A minibinder against a replication initiator A domain

The starting design was a helical minibinder of 76 residues, modelled with its first and third helices lying against a replication initiator A N-terminal domain-containing protein from Eubacteriales. All structures and binding outcomes described here were computed, not measured.

Target sequence: MFTFFRLPKCLVNNVYFAELSADAKLLYAFFLDRVSLSIKNGWIDDKGRVFIYYSVKRVCKDLNCGTQKACKLLDELEKAGVLERKRQGPGKPNKLYLKKVF

Starting binder sequence: SSSEEAASQLLIAILEYYFFRASDMVQEGNKEAEKAIKDLIKLFSEKAKESDKKTRKEIEDLIKGLKKLLKIVKKQ

Folding the sequences together gives this model.
């Protein structure tokens, strides 16, 4: 069965993103793929922004990496301005907001 | 078939792109957002009617999201 992930070419071709690691770019594609589920679940905030839930544990599983690397990749995406993480308090998962670069 | 599934995945990806453009318009306070969302609901509804049951359901979920965006923009 043929399926695909969406990886915006600007993450690869634009010098602004040259310092993002390949794994960080792949993680962005995984987040973009998760957006369909967020829309289905109605995860849209009061400003019209779609958010996803995606744990560090899930990053470790999907990229087959340790926690330290998963956190580094998330930091890379946030520093590059393509991801915003919003804390919701104790016992609640963070909301992840993906910035469109396409 | 797998080629039909790939074509459906591509269609959904395209419609999601337009969904995100509408979301951006709402976030920016763009005065054209309400009209754009109404036009997209119409377009997505037409695409849903052309699609098989599985793809139609996915498009209908996107339409529900557009209606949520419409409610948000009407409160602005």
């Amino acid at each position: 069965m043929f399926t695909f992930f969406r990886l915006p070419k600007c993450l690869v071709n634009n010098v602004y993103f040259a310092e993002l690691s390949a794994d960080a770019k792949l993680l962005y594609a995984f987040f973009l793929d998760r957006v369909s589920l967020s829309i289905k679940n109605g995860w849209i905030d009061d400003k019209g922004r779609v958010f996803i839930y995606y744990s560090v544990k899930r990053v470790c599983k999907d990229l087959n990496c340790g926690t330290q690397k998963a956190c580094k990749l998330l930091d890379e995406l946030e520093k590059a301005g393509v991801l915003e993480r919003k804390r919701q308090g104790p016992g609640k998962p963070n909301k992840l907001y993906l910035k469109k670069v396409f | 078939s797998s080629s039909e599934e790939a074509a459906s995945q591509l269609l959904i990806a395209i419609l999601e792109y337009y969904f995100f453009r509408a979301s951006d318009m709402v976030q920016e306070g763009n005065k054209e957002a309400e009209k754009a969302i109404k036009d997209l609901i119409k377009l997505f509804s037409e695409k849903a009617k052309e699609s098989d049951k599985k793809t139609r359901k996915e498009i209908e979920d996107l339409i529900k999201g557009l209606k949520k965006l419409l409610k948000i923009v009407k409160k602005q």

Helix 1 of the binder ran from target F2 and F4, across target S36, I39 and V50, to target G48 and R49. Binder F19 and F20 formed its nonpolar centre, flanked by salt bridges from binder E16 to target R6 and from binder D24 to target K100. Helix 3 lay against target I39, K40 and the loop that followed them. Every substitution was made in the binder, on the best design so far.

With A13Y, predicted binding rose sharply. The alanine had touched only target R6, whereas the tyrosine also lay against target F4 and hydrogen-bonded to its backbone. The ring probably filled space that a methyl group could not, while carrying a polar group out to the target's main chain. The substitution was kept.

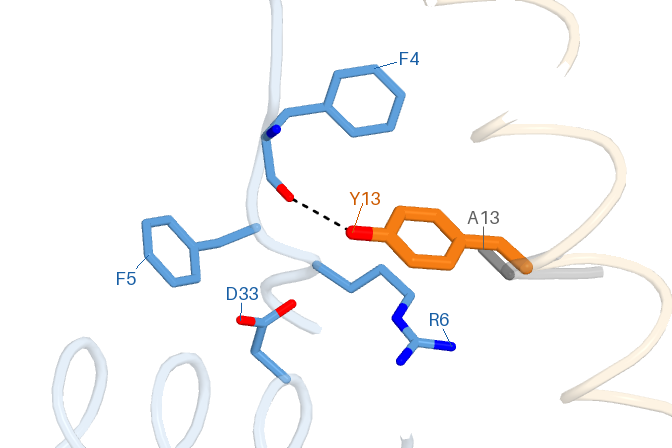
A13Y beside target F4, F5, R6 and D33, with the old side chain gray, the new one orange and target residues blue. Throughout, dashed lines are the polar contacts of just the one model drawn; the text counts only contacts that most of the models share.

For F20L, E58D, D61N and G65S together, the prediction was improved binding. The smaller L20 gave up target L32, V35 and F102, kept target K100 and reached target I39. D58 formed a salt bridge to target K40 that the glutamate had not, and N61 stayed against the same lysine. S65 hydrogen-bonded to the backbone of target I39 and G42, where glycine had made little contact. The new polar bonds may explain the gain, although no substitution was tested alone. All four were carried forward.

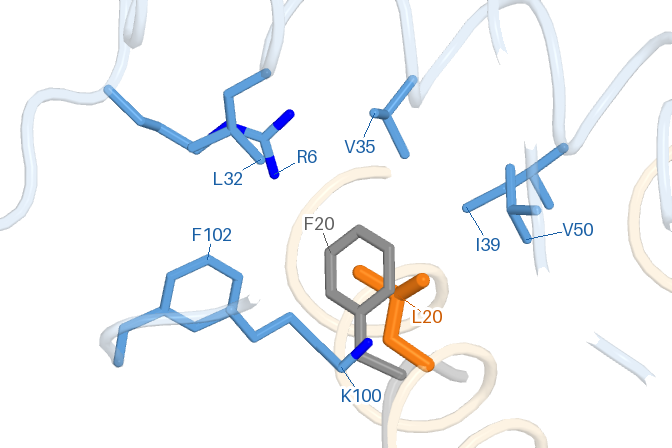
F20L among target L32, V35, I39, K100 and F102.

The combination of D24S, D58E, N61T and S65E was a large predicted loss and was discarded. No reliable bound arrangement emerged, so new contacts could not be read. Removing the charge that paired with target K100, or forcing glutamate into the serine's place against the target backbone, could have contributed.

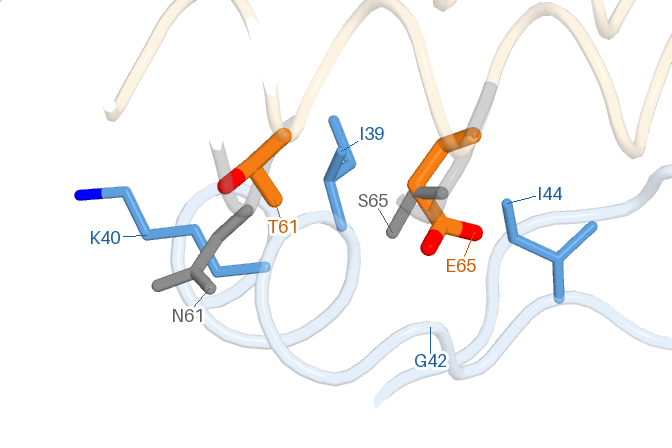
S65E and N61T near target I39, K40, G42 and I44.

Given E16A alone, modelled binding dropped. Alanine still touched target S36 but lost the hydrogen bond to it, the salt bridge to target R6 and the contact with target I39. The glutamate's reach and polar tip both seemed useful, and it was retained.

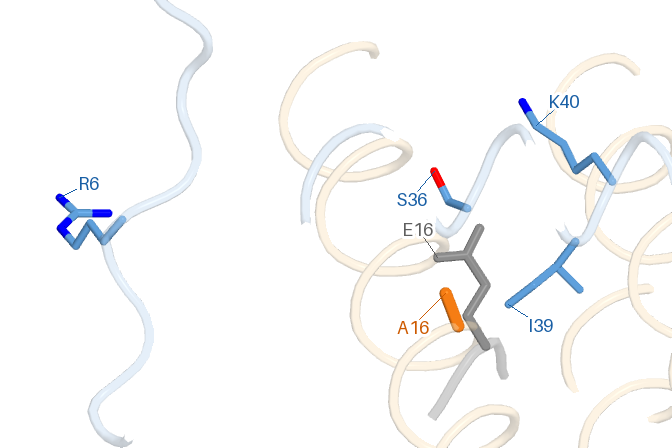
E16A beside target R6, S36, I39 and K40.

The calculation for Q9E, E16A, S23A and E32G indicated greatly impaired binding. Beyond the losses at binder position 16, E9 no longer held target F4, and A23 lacked the hydroxyl that had bonded to the backbone of target G48. Binder position 32 lay outside the interface. Helix 1 had apparently lost several anchors at once, and the design was set aside.

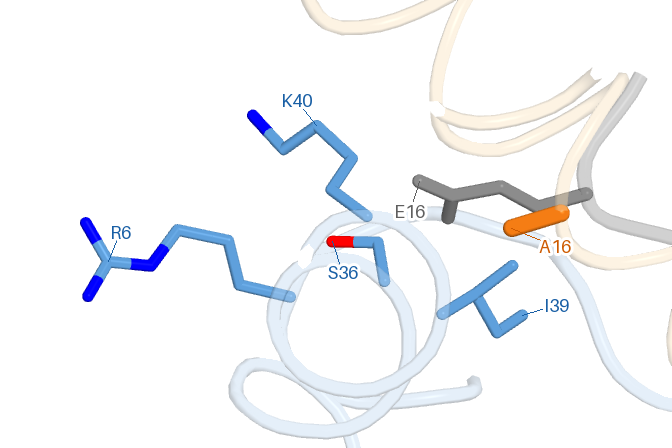
E16A in this combination, with target R6, S36, I39 and K40.

Introducing D58K, N61D, K68Q and I72K was a large loss for computed binding, and none was kept. The binder could not be placed with confidence. Plausibly, K58 repelled target K40, its predecessor's salt-bridge partner, while K72 put a charge where isoleucine had rested on target G48.

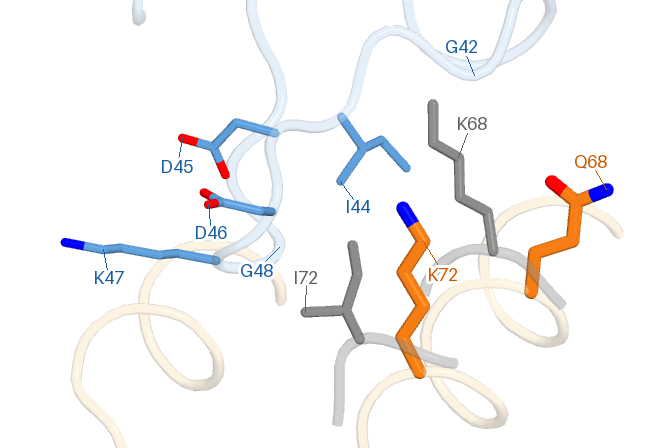
I72K and K68Q beside target G42 and I44 through G48.

With L10W, F19M and K68T, predicted binding fell steeply, and the design was dropped. W10 still met target F4, and M19 kept target I39 and I44 while adding target V50. T68 touched target I44 but lost the lysine's hydrogen bond to the backbone of target G42. That bond and the flat ring of F19 may have mattered, but the contacts did not fully explain so large a fall.

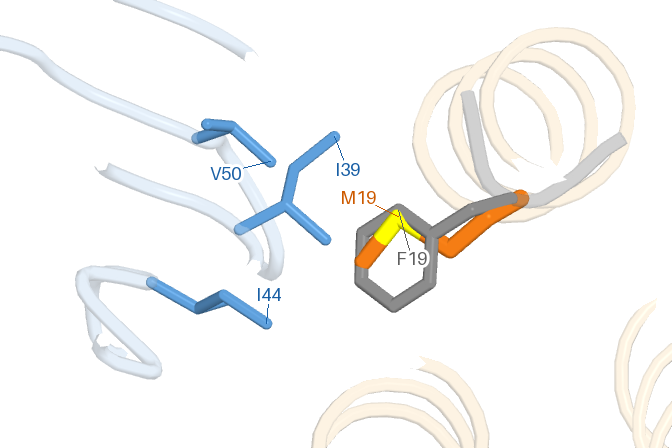
F19M against target I39, I44 and V50.

For D24E, the model gave essentially unaltered binding. The longer acid preserved the salt bridge to target K100 and also lay against that residue, while binder L20 lost contact with it. Either length seemed able to deliver the charge, and D24 stayed.

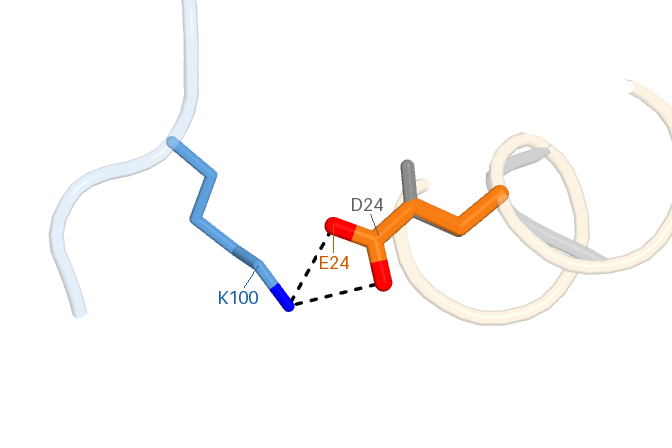
D24E beside target K100.

The set S1N, Y13A, E16M and L20F was a heavy predicted loss and was rejected. It yielded no dependable complex. Binder position 1 had made no lasting contact, so likelier causes lay in helix 1, which was stripped of both the tyrosine against target F4 and the acid that bonded to target R6 and S36.

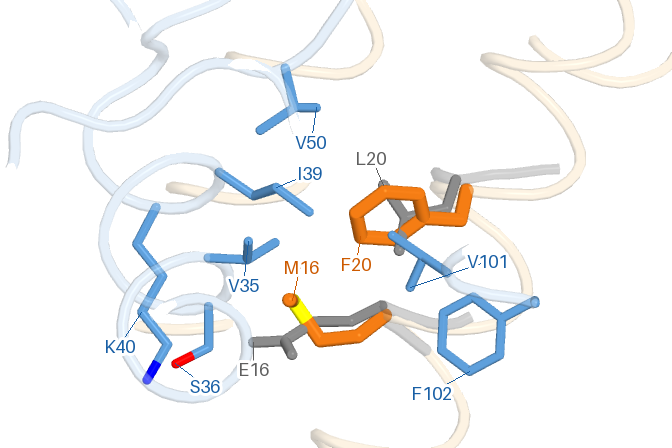
L20F and E16M among target V35, S36, I39, V50 and F102.

Given S2P, E32N and L62I, computed binding rose. Neither P2 nor N32 made a lasting contact with the target, and I62 rested on target I39 as the leucine had. The contacts did not account for the gain, though a subtly different fit of the branched side chain was one possibility. All three substitutions entered the best design so far.

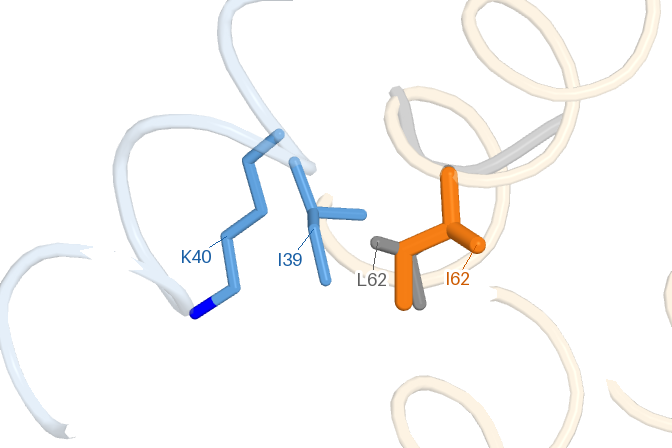
L62I beside target I39 and K40.

The prediction for L20E was little change in binding. Glutamate kept the leucine's contacts with target I39 and K100 and added a salt bridge to the latter, while binder Y17 lost target F102. The cost of partly burying a charge may have cancelled the new pairing. L20 was retained.

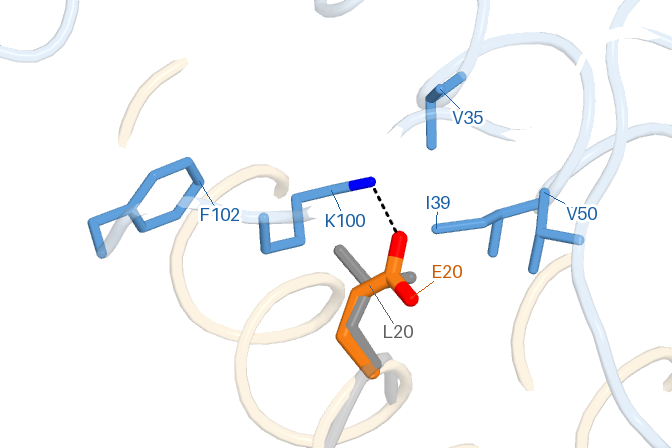
L20E among target V35, I39, V50, K100 and F102.

Together, E16V, D58T, N61W and I72V were a large modelled loss and were not adopted. The binder's placement became uncertain. The substitutions removed the acids that had engaged target S36 and K40 and put a bulky ring at a position next to that lysine, which may have unsettled both contacting helices.

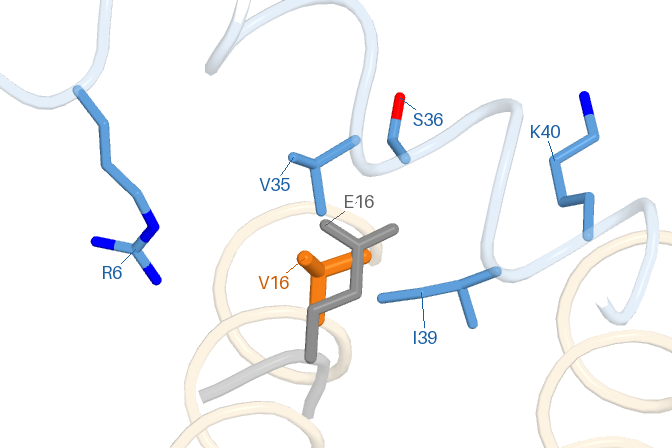
E16V near target R6, V35, S36, I39 and K40.

With Y17F, D58S, S65Q and L69K, expected binding dropped sharply, and the design was abandoned. Again there was no trustworthy complex to inspect. Serine at binder position 58 could not supply a salt bridge to target K40, and glutamine may have been too long to copy the bonds from S65 to the target backbone.

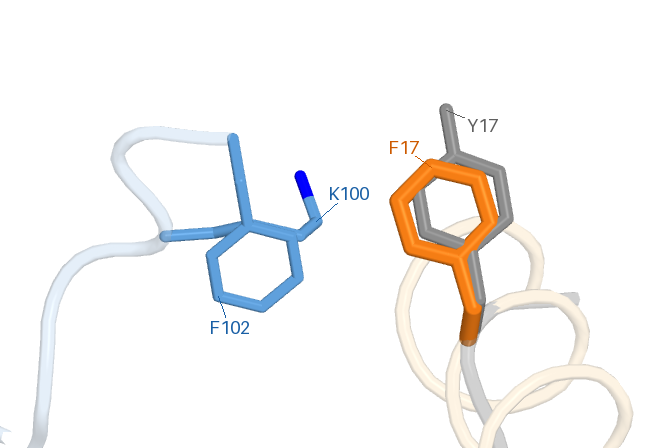
Y17F, laid onto the earlier design's pose, with target K100 and F102.

Modelling of Y13A, I14T, L20F and S65A showed severely impaired binding. A13 kept target R6 but lost target F4, and A65 made neither of the serine's backbone hydrogen bonds. Binder D58 and I62 also lost their partners, suggesting that helix 3 had loosened. F20 exchanged target I39 for target V35 and V50, and T14 stayed out of the interface. None was carried forward.

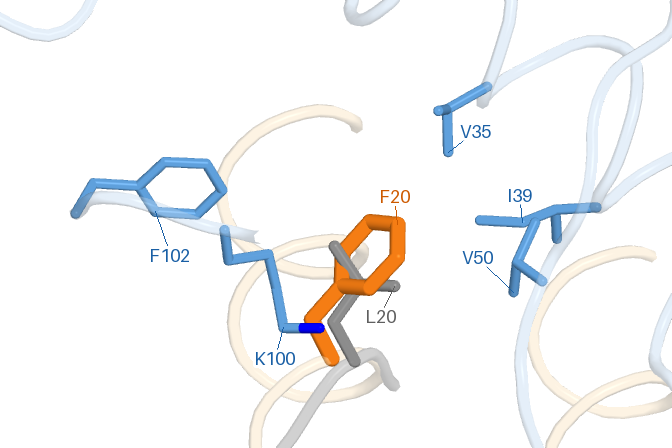
L20F among target V35, I39, V50, K100 and F102.

The trio E5K, I62W and K68N was a predicted loss and was not kept. K5 gave up target T3 and a hydrogen bond to the backbone of target M1, and N68 lost the bond to target G42. W62 reached beyond target I39 to target S36 and K40, bonding to the S36 backbone, but the contacts of binder E16 there were rearranged. The larger side chain may have gained its surface at a neighbour's expense.

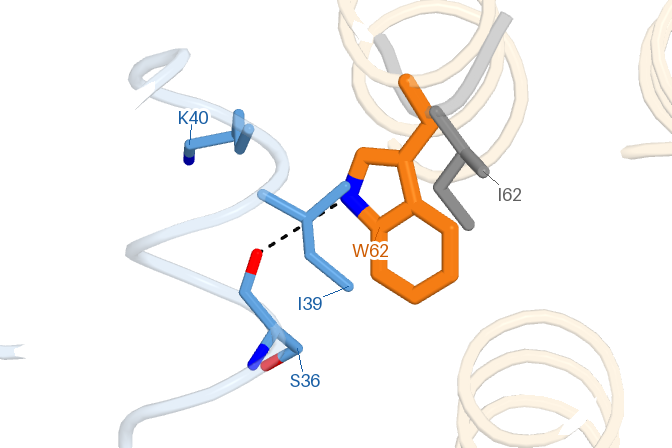
I62W against target S36, I39 and K40.

Given E16V alone, predicted binding declined. Valine preserved the contacts with target S36 and I39 but could not hydrogen-bond to the serine, and binder S65 lost its bond to target G42. As with alanine, nonpolar contact seemed an inadequate replacement for the carboxylate, so E16 remained.

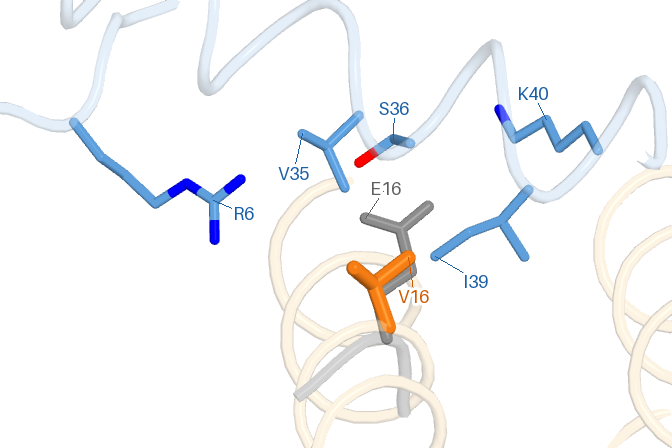
The single substitution E16V with target R6, V35, S36, I39 and K40.

For E5R, D24P, K68R and L69K, the calculation gave much weaker binding, with no credible placement of the binder. P24 removed the charge that paired with target K100 and probably distorted helix 1. R5 replaced the acid that had bonded to target M1, and K69 put a charge at a position facing target G48. Their separate effects could not be resolved, and all were discarded.

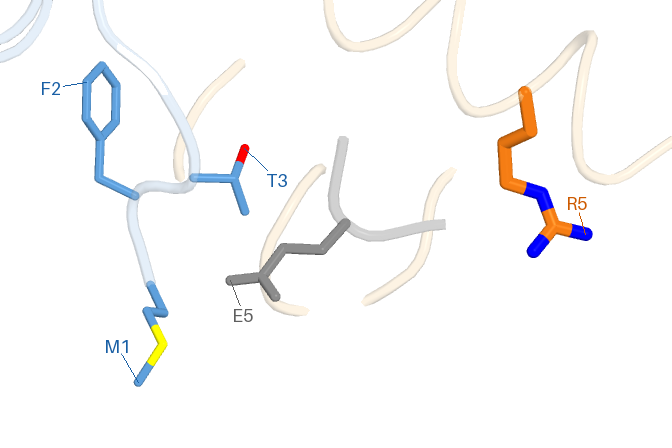
E5R, laid onto the earlier design's pose, with target M1, F2 and T3.

The best design overall carried S2P, A13Y, F20L, E32N, E58D, D61N, L62I and G65S. It was predicted to bind far better than the starting design, and its interface was modelled with confidence.

Final binder sequence: SPSEEAASQLLIYILEYYFLRASDMVQEGNKNAEKAIKDLIKLFSEKAKESDKKTRKDIENIIKSLKKLLKIVKKQ

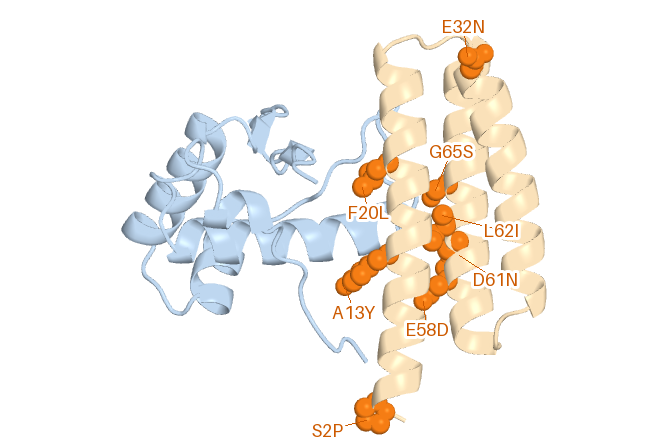
The final complex, with the target pale blue, the binder pale orange and side chains that differ from the start as orange spheres.

On binder helix 1, the predictions favored tyrosine at position 13, against target F4 and R6, and glutamate at 16, hydrogen-bonded to target S36. Single substitutions supported both preferences. Binder F19 covered the nonpolar patch of target I39, I44 and V50. Near target K100 there was more latitude, since binder position 20 accepted leucine or glutamate and position 24 accepted either acid.

On helix 3, where the evidence came only from combined substitutions, the predictions favored aspartate at 58 for target K40, isoleucine at 62 for target I39, and serine at 65 and lysine at 68 as hydrogen-bond donors to the target backbone. They argued against nonpolar residues at binder position 16 or a return to alanine at 13 and, less certainly, against long side chains at 65, tryptophan at 62, proline at 24 and lysine at 58, 69 or 72.